The starting design is an 85-residue minibinder that lays its fourth strand alongside a strand of its target, ecotin from Chryseobacterium lacus, with the following loop and helix adding side-chain contacts. Nothing here is measured: structures and outcomes alike are computed predictions.

Target: MKLKKTFLSIATLFSLSTIAQTEPKYPELTQNMKRVDLLIPKIQDPENYRVEVRFGTEVKISECENTRSFDFNIKNLKKDFGLPNRYMYYYIGENQPIQILTFTETKECNPDKQITKKVLSDQNIFIENIATQPTPFFIPKTWTVEYRLWKVHTDFKTAK

Starting design: QQLEEEFDLDDGPRLRIEFEQEAEPDQRLISLRLILEEEEDGEERERTARLIILYAPDFEISEEELEDIIEDHVERFRRFFRRRR

Binder Arg50, Ile52 and Leu54 pair through the backbone with target Thr102, Ile100 and Ile98, and Arg50 forms a salt bridge with target Glu65. In the binder's loop, Pro57 and Phe59 meet target Asn32 and Asn95. From the helix, Ile69 rests on target Pro97 and Gln99, while His73 and Arg76 reach target Asp71. This design is the initial running best.

Benchmarked against the running best, the A56K+D58F variant ranks far lower for predicted binding. In the binder's loop, Ala56 originally grazes target Asn32, Glu94 and Asn95, and Asp58 lies near the like-charged Glu94. The variant cannot be placed reliably. Two bulkier residues may crowd the loop, but their effects are inseparable.

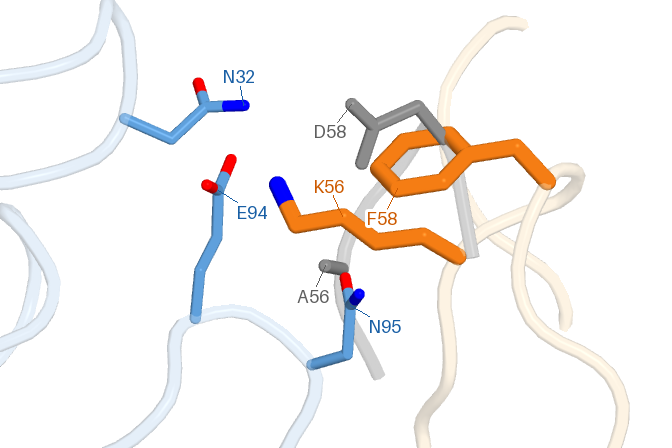
A56K+D58F beside target Asn32, Glu94 and Asn95, with old side chains gray, new ones orange and target residues blue. Here and below, any dashes link polar atoms that lie close in one sampled model; a bond that most other predictions lack is treated as absent in the text.

The binder bearing R50E+L51K is predicted to stick far worse than the running best. On the pairing strand, an acid replaces the partner of target Glu65, and a charge replaces a leucine that brushes target Gln99, Ile100 and Leu101. No dependable complex emerges, so repulsion and charge burial remain possible causes only.

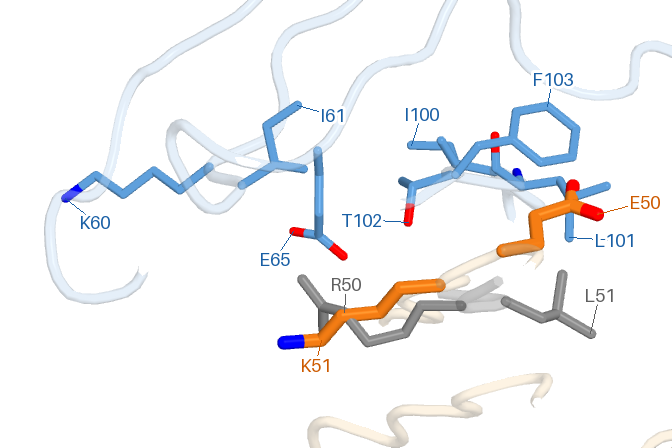
R50E+L51K laid onto the earlier pose, near target Glu65, Leu101 and Thr102.

The modelled interaction of the R50Y+L54N variant loses much strength against the running best. Tyrosine cannot keep the salt bridge to target Glu65, and asparagine is a polar substitute for a leucine lying against target Ile100. Either could unsettle the strand, whose new position is uncertain.

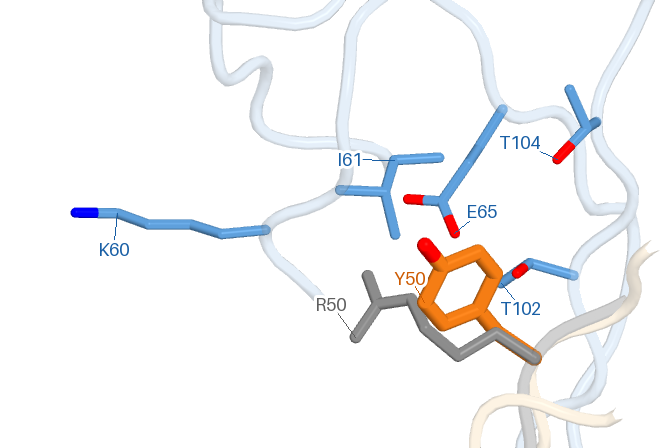
R50Y laid onto the earlier pose, near target Ile61, Glu65 and Thr102.

L51M pushes predicted binding essentially nowhere, and is not kept. Methionine settles against target Gln99 and Leu101, which leucine only skims, and neighboring strand residues gain packing. However, binder Ile69 leaves target Gln99 and binder His73 loses its hydrogen bond to target Asp71, so gains and losses may cancel.

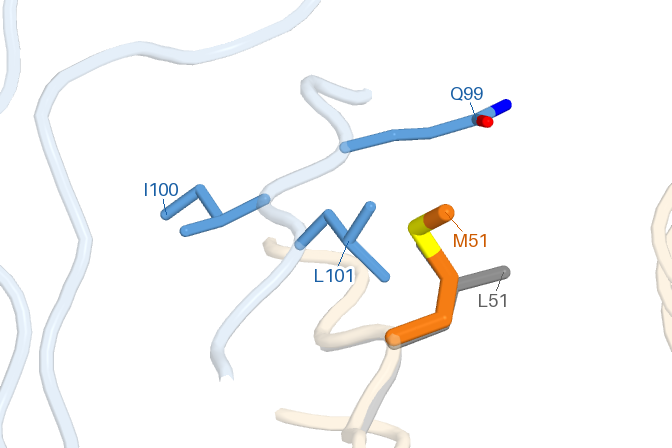
L51M with target Gln99, Ile100 and Leu101.

Relative to the running best, R50K+L51R is expected to bind far worse. Lysine preserves the charge that pairs with target Glu65, though with shorter reach, while arginine adds charge where leucine lies near target Leu101. With no trustworthy placement, the contacts cannot show which matters.

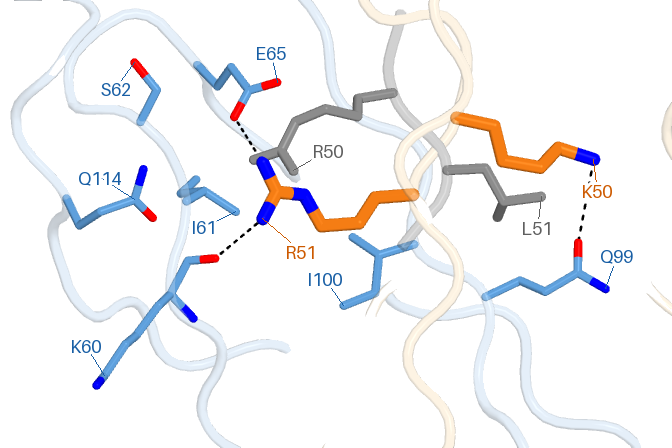
R50K+L51R with target Glu65, Gln99 and Ile100.

Benchmarked against the running best, D58S+E65Q ranks about equally for computed binding, and is set aside. Binder Ser58 removes the like charge near target Glu94 and hydrogen-bonds to target Asn95, but the binder's own position 65 loses its hold on target Pro97. The tidier loop chemistry brings no net gain in this pairing.

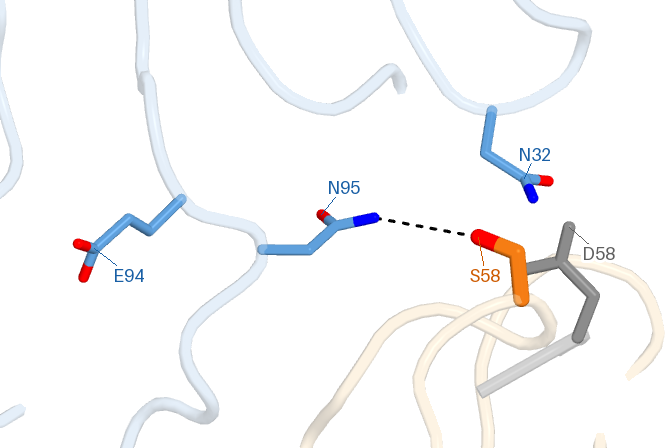
D58S with target Asn32, Glu94 and Asn95.

The binder bearing I52V+F59I is predicted to stick worse than the running best. Binder Ile52 normally sits against target Val59, and binder Phe59 against target Asn95. Both replacements are hydrophobic but smaller and may fill these sites less well, although the variant's pose is too doubtful to confirm it.

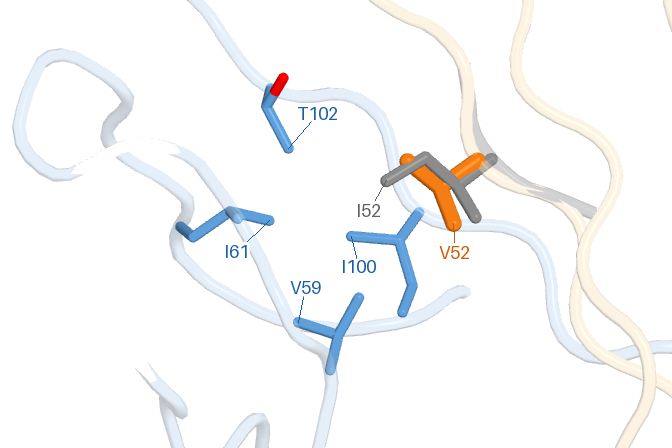
I52V with target Val59, Ile61, Ile100 and Thr102.

The modelled interaction of the F77A variant gains strength, making it the new running best. Phe77, on the binder's helix, has no lasting target contact, whereas alanine lightly touches target Leu101 and Phe103. Binder Leu54, Phe59 and His73 gain packing against target Ile98, Pro97 and Leu101, respectively. Removing the ring plausibly lets the binder settle more snugly.

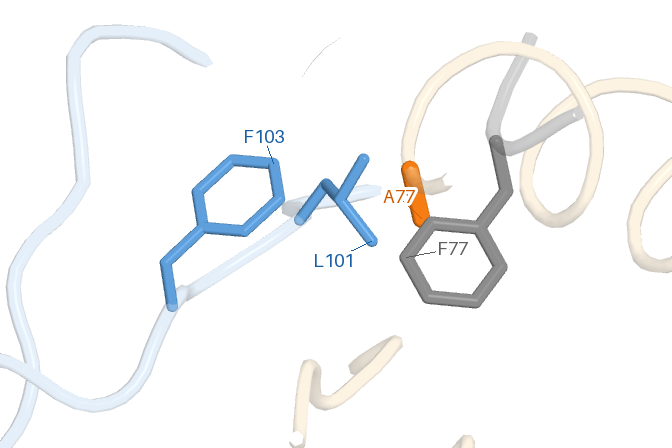
F77A with target Leu101 and Phe103.

Added to F77A, L51I pushes predicted binding downward. Isoleucine presses on target Gln99 more than leucine does, but binder Ala49, Phe59 and Ile69 lose packing against target Phe103, Pro97 and Gln99, despite gains elsewhere. Branching next to the backbone may disturb the surrounding fit.

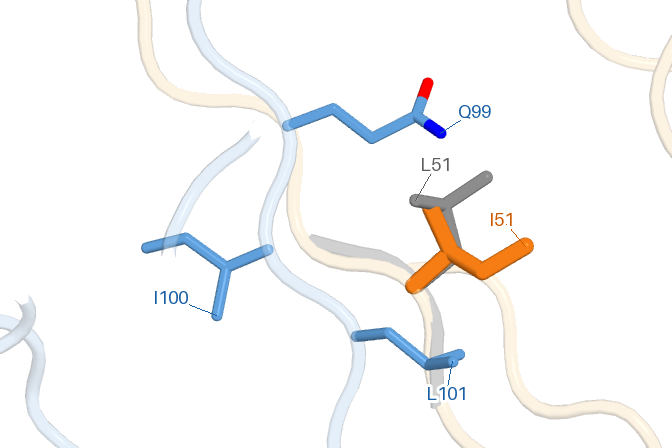
L51I with target Gln99, Ile100 and Leu101.

Relative to the running best, R50H+E65R is expected to bind far better, and both mutations are carried forward with F77A. Binder His50 trades the salt bridge for a hydrogen bond and packing with target Glu65, keeping the backbone pairing with target Thr102. Binder Arg65 leans on target Pro97, which the glutamate only grazes in the F77A design.

Binder Arg33 now supplies the salt bridge to target Glu65. The strand interface also lengthens, as binder Arg45 bridges to target Glu105 and binder Glu46 pairs with the backbone of target Thr106, while binder Phe59 and His73 give up some contacts. This extension may explain the gain, but the trial isolates neither mutation.

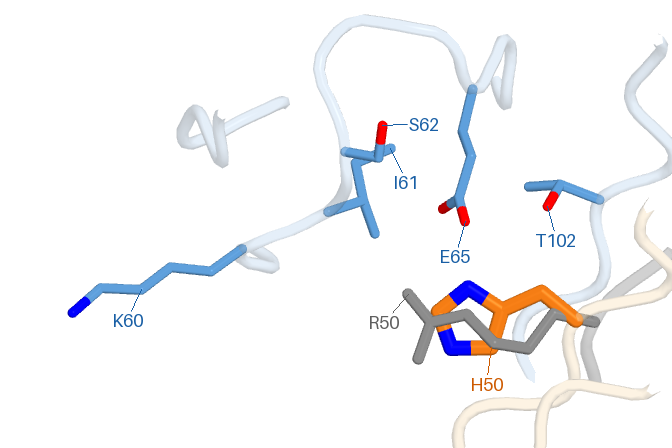
R50H with target Ser62, Glu65 and Thr102.

Benchmarked against this new running best, R76F+R85H ranks far lower for predicted binding. Binder Arg76 lies across target Leu101 and Phe103, whereas phenylalanine merely brushes target Gln99. The binder's terminal residue makes no stable contact in either form. The links to target Glu105 and Thr106 vanish, and location makes R76F the likelier, though unproven, cause.

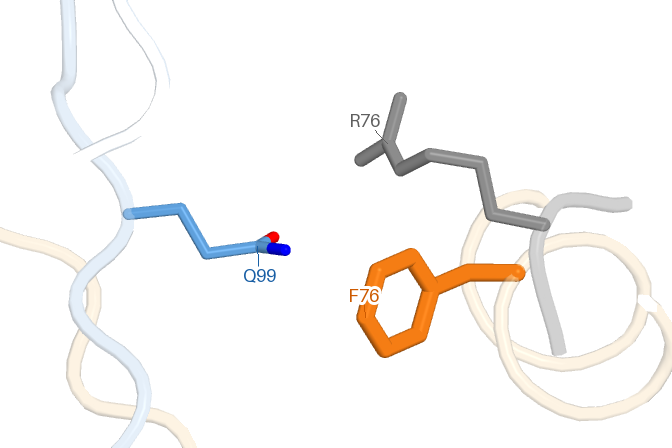
R76F near target Gln99, with the old binder laid onto the new pose.

The binder bearing T48R+I53V is predicted to stick far worse than the running best. Locally, little changes: binder position 48 keeps its backbone bond to target Thr104, and position 53 still skims target Pro97 and Ile98. Yet the salt bridges to target Glu65 and Glu105 and the pairing with target Thr106 disappear. Those losses may account for the drop, but the local contacts do not explain them.

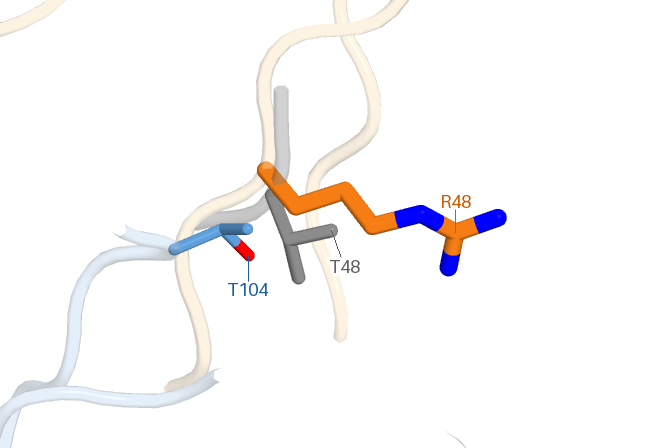
T48R with target Thr104.

The modelled interaction of the I69M+E75R variant roughly keeps the strength of the running best, which stays unchanged. On the binder's helix, methionine rests against target Gln99 as isoleucine does, and position 75 stays out of regular contact. Binder Phe80 slips off target Thr104 at little apparent cost.

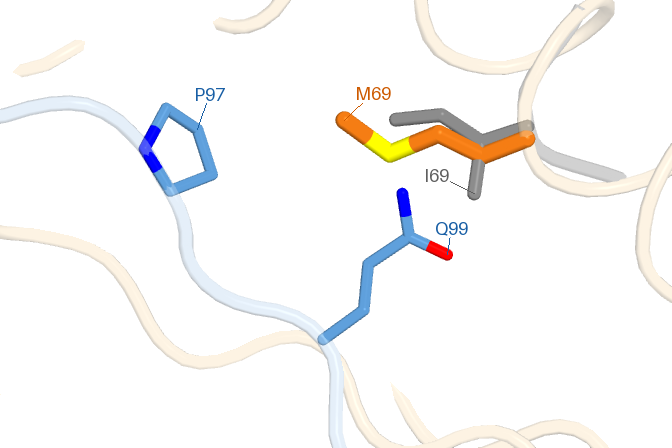
I69M with target Pro97 and Gln99.

L51Q pushes predicted binding sharply downward. In the running best, binder Leu51 nestles against target Gln99 and Leu101; with glutamine, no reliable arrangement is found. This single mutation suggests that the site needs a nonpolar side chain, consistent with the methionine, lysine and arginine trials, while isoleucine indicates that shape matters too.

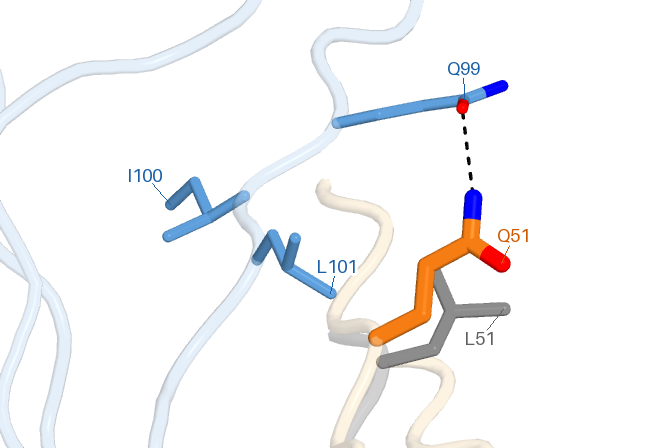
L51Q with target Gln99, Ile100 and Leu101.

Relative to the running best, H50Q+Y55E is expected to bind far worse. The binder's strand loses the histidine ring that meets target Glu65 and the tyrosine ring that covers target Pro97. Aromatic rings often stack well on proline, but the variant's placement is unresolved and either loss could be responsible.

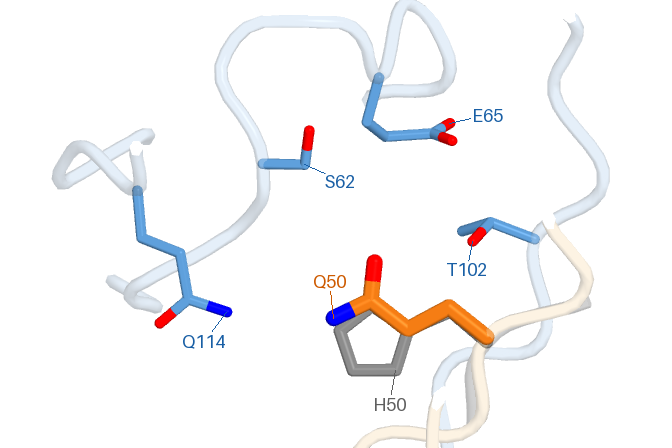
H50Q with target Ser62, Glu65, Thr102 and Gln114.

Benchmarked against the running best, D58G ranks lower for computed binding. Binder Asp58 hydrogen-bonds to target Asn32, while glycine holds no contact. Binder Pro57 picks up a backbone bond to that asparagine, among other gains, but binder Ile61 and Phe80 lose packing. Since serine is tolerated in an earlier pairing, the cost may reflect a lost polar anchor or a looser loop.

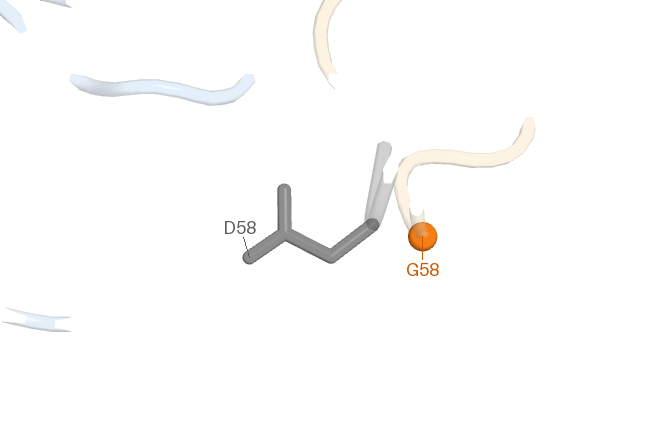
D58G, with the old binder laid onto the new pose and no target residue near enough to draw.

The overall best design is R50H+E65R+F77A, which has a confidently modelled interface and is predicted to bind far better than the start.

Final design: QQLEEEFDLDDGPRLRIEFEQEAEPDQRLISLRLILEEEEDGEERERTAHLIILYAPDFEISEERLEDIIEDHVERARRFFRRRR

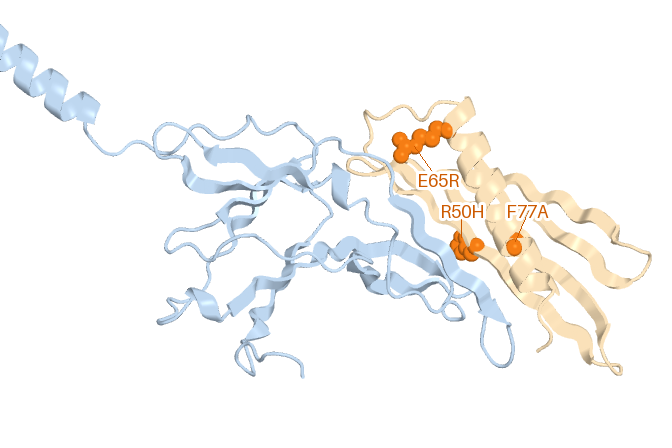
The final complex, with the target pale blue, the binder pale orange and the side chains changed by R50H+E65R+F77A as orange spheres.

The predictions favor a binder strand that pairs along target Ile98 to Thr106, through the backbone of binder positions 46, 48, 50, 52 and 54. They favor hydrophobic side chains at binder Leu51, Ile52 and Leu54, with Tyr55 over target Pro97. Binder His50 and Arg33 serve target Glu65, and binder Arg45 serves target Glu105, an arrangement that appears when His50 and Arg65 arrive together. Beyond the strand, the preferred binder has a small polar residue at 58, isoleucine or methionine at 69, arginine at 76 and alanine at 77.

The predictions argue against a polar residue or isoleucine at binder position 51, and against glycine at 58. Less certainly, because the mutations come in pairs, they also discourage charge at 51, bulk at 56 and 58, smaller side chains at 52 and 59, and changes that cost the contacts with target Glu105 and Thr106.